Substitutions in an antibody Fv against a Phyllobacteriaceae carrier domain

The binder covers one face of the first helix of a carrier domain-containing protein from Phyllobacteriaceae, along with the loop that follows and the edge of a later helix. This surface mixes small alanines and an isoleucine with histidines and charged side chains.

Target sequence: MHLDKTHAVRAALSDLLIERGQSPHFGDTDSLFDSGRLDSLAAVKLLMMLESEFGLDLSDPDFEIARIDSLAAILDLVGEGAPA

Starting Fv: VH: QVQLVQSGAEVKKPGASVKVSCKASGYGANLVYIHWVRQAPGQGLEWMGRIYLSVNFIKYAPRLQDRVTMTRDTSTSTVYMELSSLRSEDTAVYYCARDAYDTDDTFTGMAYWGQGTTVTVSS VL: DVVMTQSPLSLPVTLGQPASISCKSSQSLEWDEGDYGLNWFQQRPGQSPRRLIYKASNRASGVPDRFSGSGSGTDFTLKISRVEAEDVGVYYCMQLRQFPFTFGQGTRLEIK

Here is the predicted structure of the unmutated complex.
């Protein structure tokens, strides 16, 4: 069931939040990194997961952390967030 | 019907390893955390760690992280817990438990439990 | 680690009477305003644990309404309004606020 990519990414983000002593709950457009809820270690873990599970190309020199700052941004980045 | 079916009882000698399987079925089986929890005879519950089935996201209890390895096979919706360098105090019933599938909340906490696997470590 | 302390450890109850089990944590279990990483489990003799309550006060699917959970911060309570014979077993609270997740030591409910 490929459409559950959203749930898997949400689960990963919630786990990273708990690791940092943060609430595991967030809205789809909430800032997670710029807000300070997640840190650079969490970003590395998330990017590695996105690469291994969804084929994200980490070698892109134009990559920016803003591309993973929210669930919505992450889903757009990995090509699963189909607009309504 | 959500169901977790674990592998059968094991008897091991100290220093050996054991690998317990947990096959998940039912709605959302690949989309949830599966936890491992053990219970020594006459004792309470100890959380060992968890693994997400469809993506490789794993967290181990620090007390066990040197000896426990959790793996998954998404094609069979099965997770494995391997405990190495077994000691007599590792004698316990080992449970897998999965979270409920919820589109908005991935931290619902061990809604469904397997039947348990008895591991006996004796010389 | 967050230490979870249950009381009483042994709870003899007369059929049809209420029962109350306390669970206290060494740290706040609050995730968000009014939202807590605290679950309750029941383990009947010879069986696997079964989830009763999640997020301190939400009854799990299929759990009778005589079970209820309440509390906040570090102090939580499981109540059974009228104990039935099938309620015999050990009850555990568990925190999911901080790794590693930890259980209380258990409360053994018996019919006297």
């Amino acid at each position: 069931m490929h459409l559950d990519k959203t749930h898997a990414v949400r689960a990963a983000l919630s786990d990273l939040l708990i690791e940092r002593g943060q609430s595991p709950h967030f809205g789809d457009t909430d800032s997670l990194f710029d807000s300070g809820r997640l840190d650079s270690l969490a970003a590395v873990k998330l990017l590695m997961m996105l690469e291994s599970e969804f084929g994200l190309d980490l070698s892109d020199p134009d990559f920016e952390i803003a591309r993973i700052d929210s669930l919505a941004a992450i889903l757009d980045l990995v090509g699963e967030g189909a607009p309504a | 019907q959500v169901q977790l079916v674990q592998s059968g009882a094991e008897v091991k000698k100290p220093g050996a390893s054991v690998k317990v399987s947990c096959k998940a079925s039912g709605y959302g089986a690949n989309l949830v955390y599966i936890h491992w929890v053990r219970q020594a005879p006459g004792q309470g519950l100890e959380w060992m760690g968890r693994i997400y089935l469809s993506v490789n996201f794993i967290k181990y209890a620090p007390r066990l992280q040197d000896r426990v390895t959790m793996t998954r096979d998404t094609s069979t919706s099965t997770v494995y817990m391997e405990l190495s360098s077994l000691r007599s105090e590792d004698t316990a019933v080992y449970y897998c438990a999965r979270d409920a599938y919820d589109t908005d909340d991935t931290f619902t906490g061990m809604a469904y439990w397997g039947q348990g696997t008895t591991v006996t470590v004796s010389s | 680690d967050v230490v979870m302390t249950q009381s009483p450890l042994s709870l003899p109850v007369t059929l049809g009477q209420p029962a109350s089990i306390s669970c206290k944590s060494s740290q706040s279990l609050e995730w968000d305003e009014g939202d807590y990483g605290l679950n309750w489990f029941q383990q009947r003799p010879g069986q696997s644990p079964r989830r009763l309550i999640y997020k301190a006060s939400n009854r799990a699917s299929g759990v009778p309404d005589r079970f209820s959970g309440s509390g906040s911060g570090t102090d939580f309570t499981l109540k059974i309004s009228r104990v039935e014979a099938e309620d015999v077993g050990v009850y555990y609270c568990m925190q999911l606020r901080q790794f590693p997740f930890t259980f209380g030591q258990g409360t053994r409910l018996e019919i006297k």

Structures and binding effects alike come from a model that predicts the complex and assesses its interface; none is measured. Binder residues are labelled VH or VL, and all other residues belong to the target. Numbering runs sequentially along each chain and follows no antibody scheme. The starting Fv is the first running best.

Step 1. VL Trp31 to Asp is predicted to be very harmful. In the starting design, this CDR-L1 tryptophan lies against Pro24 and His25 in the target's loop. With aspartate, the model cannot place the binder reliably. A broad ring suits the flat surfaces of proline and histidine, and a small, charged carboxylate probably cannot cover them. The starting design remains the running best.

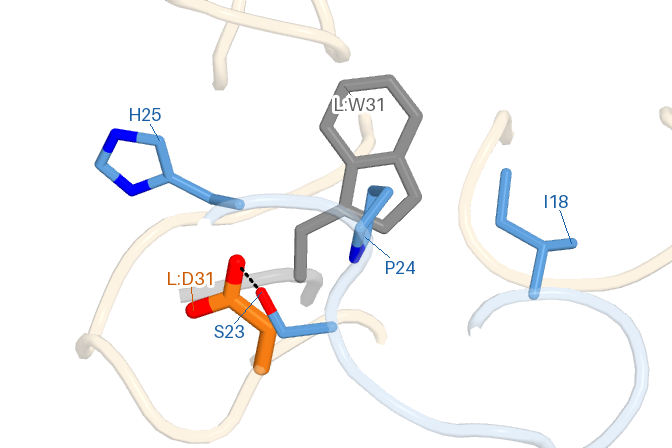
VL Trp31 to Asp beside target Ile18, Ser23, Pro24 and His25, with the old side chain in gray, the new one in orange and the target residues in blue. Only one of the repeated predictions is pictured each time, with dashes for its possible hydrogen bonds; some don't hold up in repeat predictions, and the text doesn't count them.

Step 2. With VH Phe107 to Met and VL Trp31 to Phe together, predicted affinity is lower. The original rings cover neighbouring patches, VH Phe107 on target Ser14 and Ile18, and VL Trp31 on Pro24 and His25. Both replacements stay hydrophobic but differ in shape. The variant's binding geometry is too uncertain to show new contacts, and neither substitution can be blamed alone. Both are dropped.

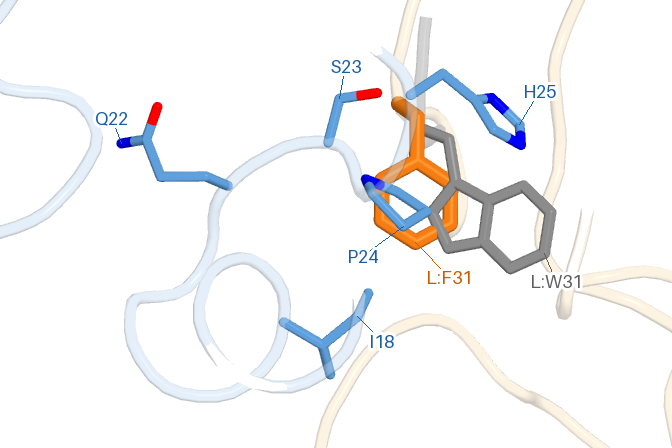
VL Trp31 to Phe, overlaid on the earlier design's pose, with target Ile18, Gln22, Ser23, Pro24 and His25.

Step 3. VH Phe107 to Val, paired with VL Asp35 to Val, is predicted to strengthen binding. In CDR-H3, VH Val107 keeps the contact with target Ile18 and exchanges Ser14 for Pro24, giving it nonpolar partners. VL Asp35 hydrogen-bonds to His25, whereas VL Val35 has no consistent contact with the target. Nearby, VL Trp31 gains a contact with Ser23. Better seating of the target's loop may outweigh the lost hydrogen bond, although this step cannot divide the credit. Both substitutions enter the running best.

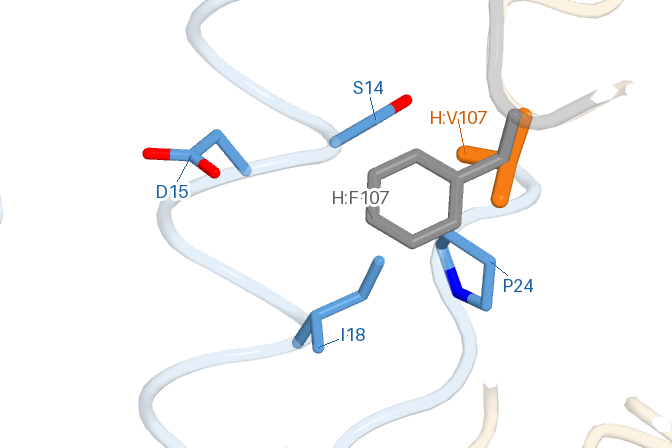
VH Phe107 to Val among target Ser14, Asp15, Ile18 and Pro24.

Step 4. Returning VH Val107 to Phe makes the design less likely to bind, by the model. The valine touches target Ile18 and Pro24, while the restored ring reaches only Pro24. Elsewhere, VH Tyr33 loses its hydrogen bond to the Ala11 backbone, and VH Asp104 loses its salt bridge with Arg10. In this background, the larger side chain seems to shift how the binder meets the helix. The running best keeps valine.

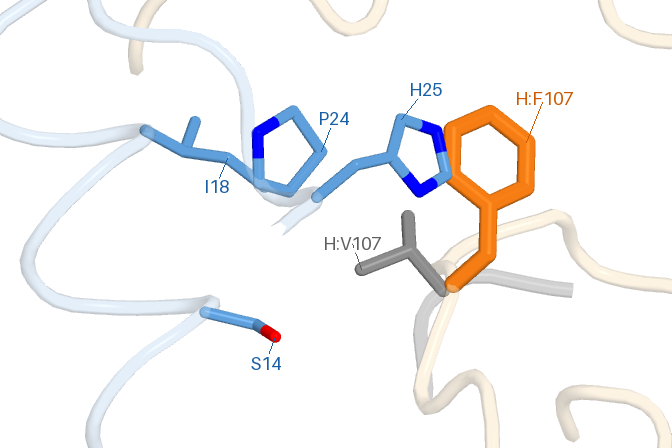
VH Val107 to Phe, shown with target Ser14, Ile18, Pro24 and His25.

Step 5. VH Tyr33 to Phe is predicted to weaken binding greatly. This CDR-H1 tyrosine rests on target Ala11 and hydrogen-bonds to its backbone. Phenylalanine retains the ring and lacks only the hydroxyl, yet the model finds no dependable arrangement of the complex. That suggests the hydroxyl is an important polar anchor on the helix. The tyrosine stays.

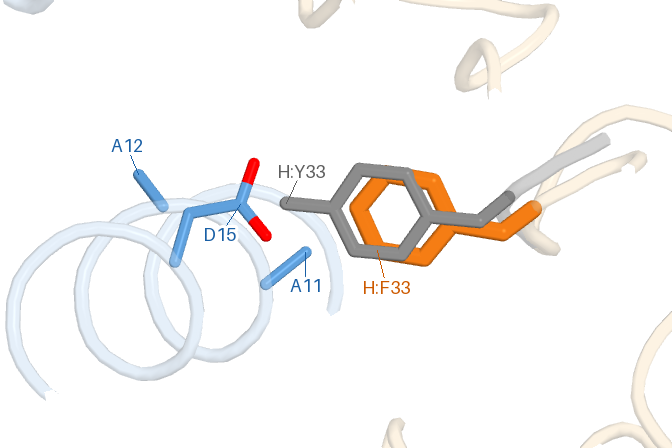
VH Tyr33 to Phe next to target Ala11, Ala12 and Asp15.

Step 6. Combining VH Ser54 to Arg with VH Asp102 to Ala gives much lower predicted affinity. VH Ser54, in CDR-H2, only grazes target Glu53, and VH Asp102, in CDR-H3, has a backbone hydrogen bond with His7. The variant cannot be positioned with confidence. Arginine could in principle pair with the glutamate but may be too bulky here, while alanine may remove a side chain that supports CDR-H3. The two effects cannot be separated, and neither substitution is kept.

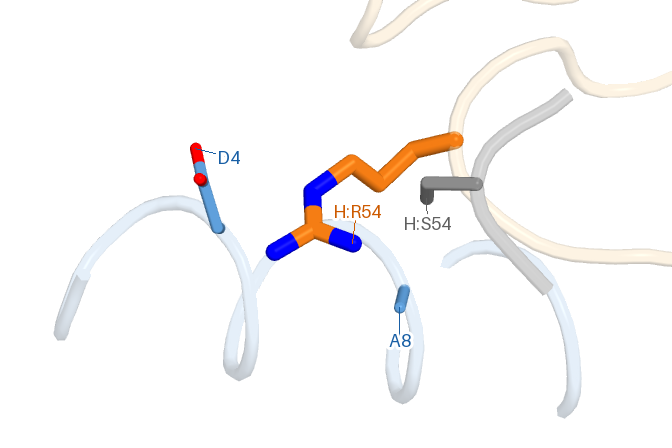
VH Ser54 to Arg, with target Asp4 and Ala8.

Step 7. VH Leu31 to Gly and VL Trp31 to Phe are together predicted to be harmless, with about the same result as the running best. VH Leu31 lies against target Asp4 and has a backbone hydrogen bond with His7, whereas glycine just brushes His7. VL Phe31 retains Ser23 and Pro24 but gives up His25. VH Tyr33 moves its hydrogen bond from Ala11 to Asp15, VH Phe57 gains Ala8, and VH Thr74 gains Met1. The links from VH Asp104 to Arg10 and from VL Asp32 to His25 disappear. Gains and losses appear to balance, so a smaller aromatic ring on the target's loop is tolerated in this combination. The running best is unchanged.

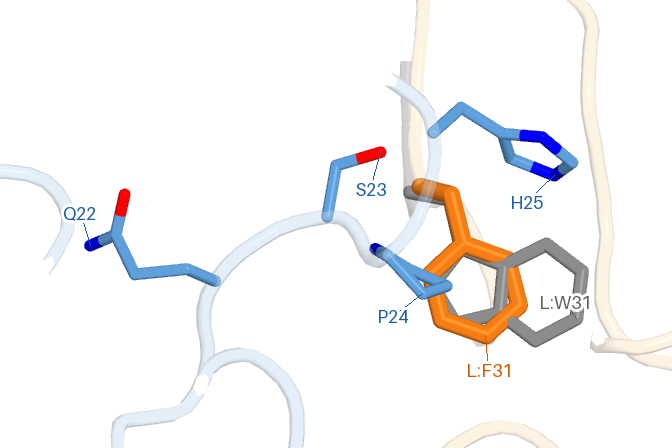
VL Trp31 to Phe alongside target Gln22, Ser23, Pro24 and His25.

Step 8. After VH Tyr52 to Lys, the design is far less likely to bind, by the model. The CDR-H2 tyrosine hydrogen-bonds to target His7 and covers Ala8 and Ala11, and no trustworthy pose emerges with lysine. These alanines form a low, nonpolar patch on which a ring can lie. A flexible, charged side chain is probably a poor match for it. The substitution is discarded.

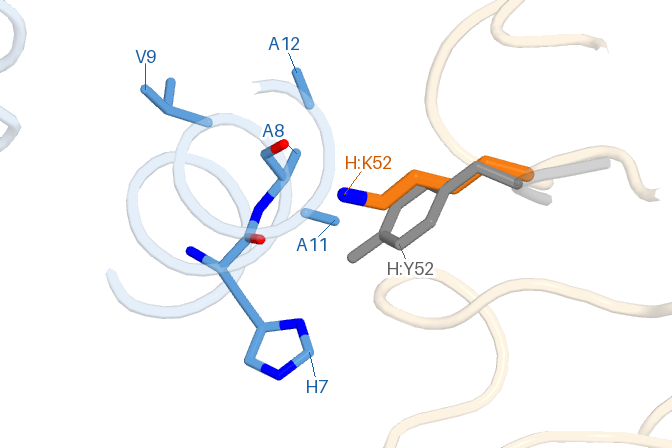
VH Tyr52 to Lys, superimposed on the earlier design's pose, with target His7, Ala8, Val9, Ala11 and Ala12.

Step 9. VH Thr103 to Pro is predicted to be helpful. The threonine has a backbone hydrogen bond with target Arg10, while the proline makes only glancing contact with His7 and Arg10. The salt bridge from VH Asp104 to Arg10 also goes, so the contacts do not explain the gain. One possibility is that proline, by restricting the backbone, holds CDR-H3 in a shape that suits the helix. This variant becomes the running best.

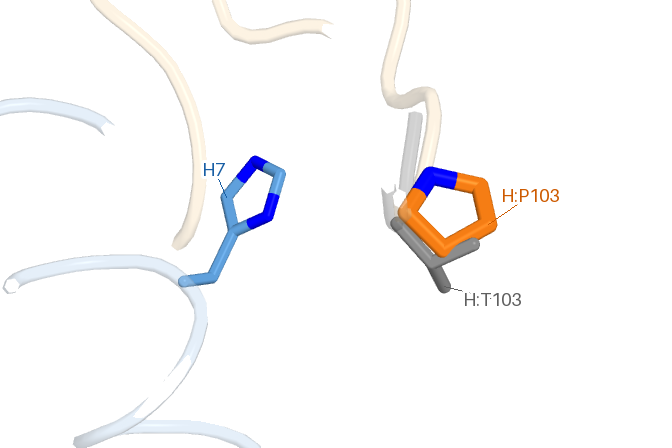
VH Thr103 to Pro near target His7.

Step 10. VL Leu96 to Val lowers predicted affinity sharply. Either side chain at this CDR-L3 position makes only marginal contact with target Ile18. The losses occur in the other chain, where VH Val55 leaves Ala8, VH Thr106 leaves Arg10, and VH Asp105 no longer hydrogen-bonds to His25. The leucine may support the neighbouring VH loops in a way that the shorter, beta-branched valine cannot. Leucine is retained.

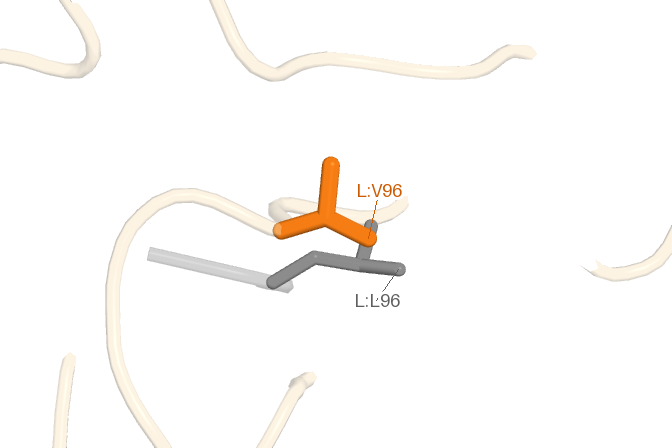
VL Leu96 to Val, with no target residue near enough to be drawn.

Step 11. VH Lys59 to Tyr with VL Phe99 to Val is predicted to weaken binding. The lysine's salt bridge with target Glu19 becomes a simple packing contact. VL Phe99 spans Asp15, Ile18 and Glu19, but valine reaches only Glu19, and VH Asp105 loses its hydrogen bond to His25. New contacts do form: VH Tyr33 meets Asp15, VH Phe57 meets Leu16, and VH Arg72 makes a salt bridge with Glu53. They apparently fail to compensate, though either substitution could account for the decline. Neither is carried forward.

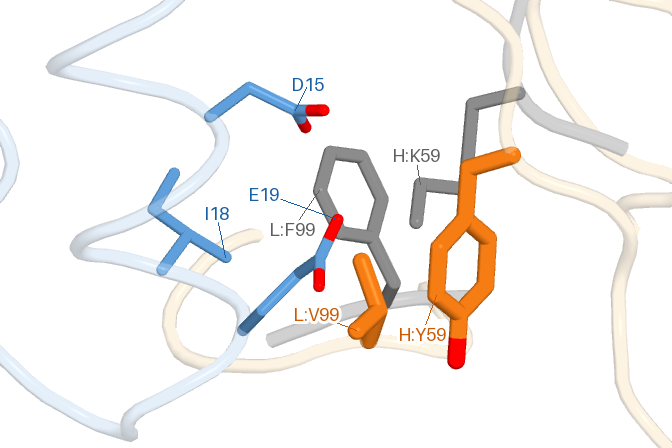
VL Phe99 to Val and VH Lys59 to Tyr, with target Asp15, Ile18 and Glu19.

Step 12. VH Val107 to Phe, now in the presence of VH Pro103, gives higher predicted affinity. The ring keeps the valine's contacts with target Ile18 and Pro24 and adds Ser14, while VL Trp31 loses Ser23. The same substitution is predicted to be harmful in step 4, and the two backgrounds differ only at VH position 103. The proline plausibly orients CDR-H3 so that the ring can span both helix and loop. The preferred size at a position can thus depend on the rest of its CDR. VH Phe107 joins the running best.

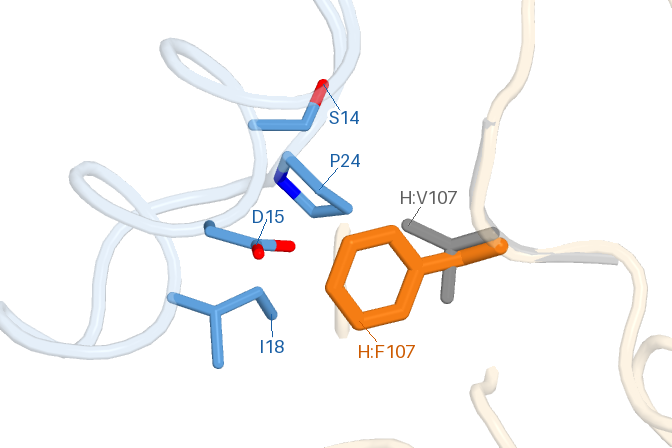
VH Val107 to Phe among target Ser14, Asp15, Ile18 and Pro24.

Step 13. VH Asn56 to Ser leaves predicted affinity about the same. Both residues make a backbone hydrogen bond with target Glu53 from CDR-H2. A contact through the main chain probably has little need for the longer amide side chain. The running best keeps asparagine.

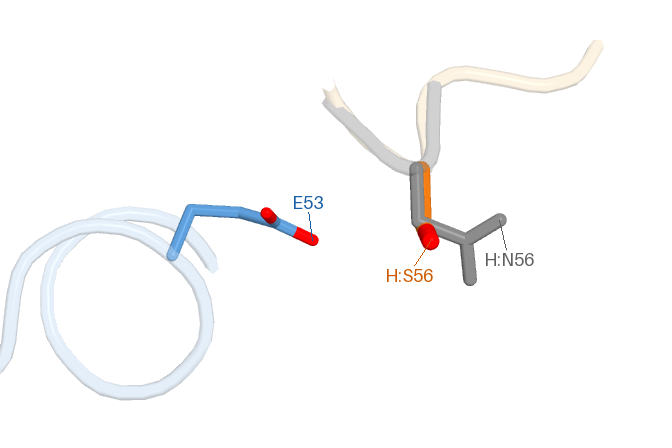
VH Asn56 to Ser beside target Glu53.

Step 14. VH Asp102 to His is predicted to be harmful. The backbone hydrogen bond with target His7 persists, so direct contacts do not account for the result. The aspartate's charge or compact size may help shape CDR-H3, which would also fit the alanine-containing variant of step 6. Aspartate stays.

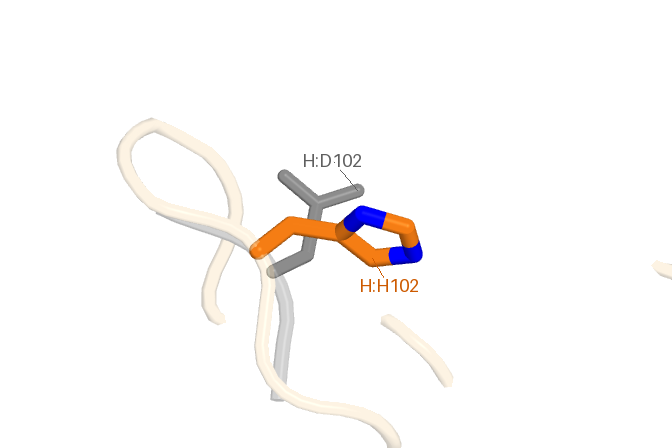
VH Asp102 to His, with no target residue within drawing distance.

Step 15. VH Asn56 to Lys is predicted to be harmless, with no clear gain. The backbone hydrogen bond with target Glu53 survives again, and the lysine forms no salt bridge with it. VH Asp105 stops packing against His25 at no evident cost. Together with step 13, this suggests that the side chain here matters little. The running best is unchanged.

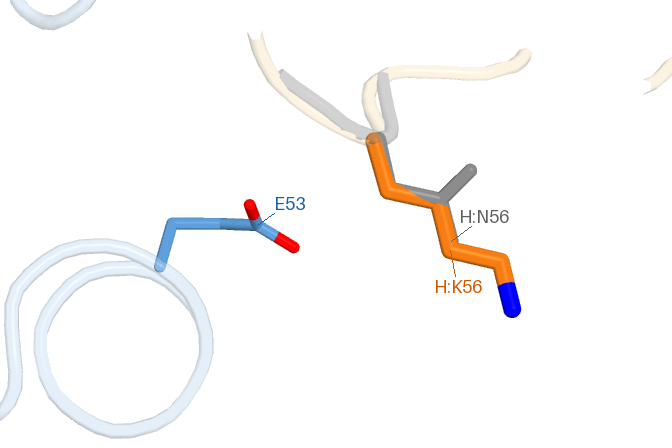
VH Asn56 to Lys beside target Glu53.

Step 16. VH Thr106 to Pro makes the design much less likely to bind, by the model. This CDR-H3 threonine sits against target His7, Arg10 and Ala11 and hydrogen-bonds to Ser14. Proline keeps Arg10 and Ala11 but loses both His7 and the hydrogen bond. The missing hydroxyl is a likely cause, and the constrained backbone may add to the cost. Threonine is retained.

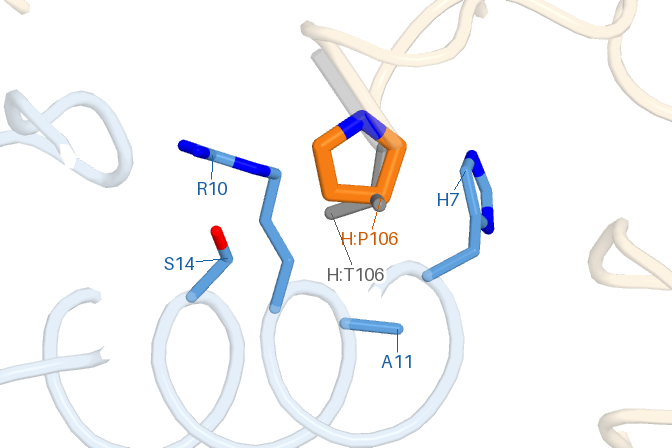
VH Thr106 to Pro, with target His7, Arg10, Ala11 and Ser14.

The overall best is the design from step 12. Its predicted affinity is much higher than that of the start, and the model has moderate confidence in its interface. It differs from the start by VH Thr103 to Pro and VL Asp35 to Val, since VH position 107 has returned to phenylalanine.

Final Fv: VH: QVQLVQSGAEVKKPGASVKVSCKASGYGANLVYIHWVRQAPGQGLEWMGRIYLSVNFIKYAPRLQDRVTMTRDTSTSTVYMELSSLRSEDTAVYYCARDAYDPDDTFTGMAYWGQGTTVTVSS VL: DVVMTQSPLSLPVTLGQPASISCKSSQSLEWDEGVYGLNWFQQRPGQSPRRLIYKASNRASGVPDRFSGSGSGTDFTLKISRVEAEDVGVYYCMQLRQFPFTFGQGTRLEIK

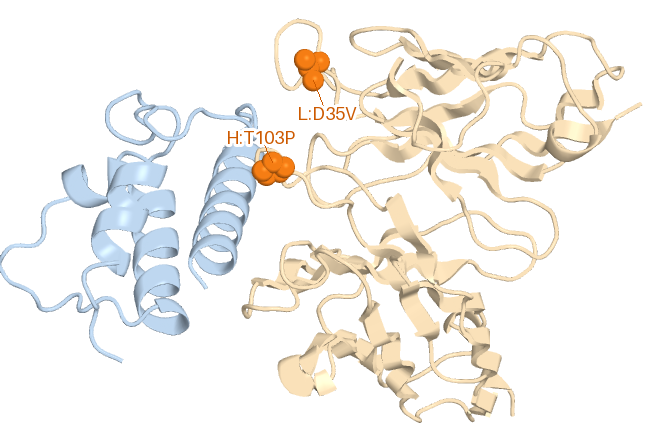
The whole final complex, with the target in pale blue, the binder in pale orange and the side chains that differ from the start as orange spheres.

Along the target's first helix, the predictions favor aromatic cover for the alanines, combined with specific polar anchors. VH Tyr33, VH Tyr52 and VH Phe57 together cover Ala8, Ala11 and Ala12. Hydroxyl-bearing side chains are favored at VH Tyr33 and VH Thr106, which hydrogen-bond to Asp15 and Ser14 in the final model. VH Arg50 and VH Lys59 supply positive partners for Asp15 and Glu19, and VL Phe99 lies on Ile18.

At the target's loop, they favor an aromatic ring at VL position 31 against Pro24, with VL Asp32 and VH Asp105 hydrogen-bonding to His25. In CDR-H3, the preferred combination is VH Asp102, VH Pro103 and VH Phe107, with the phenylalanine beating valine only when the proline is present. VH position 56 accepts asparagine, serine or lysine.

The predictions argue against placing a charged residue where VL Trp31 or VH Tyr52 sits, removing the hydroxyl of VH Tyr33, and putting proline at VH position 106. They also disfavor shortening VL Leu96 to valine, even though that residue scarcely reaches the target.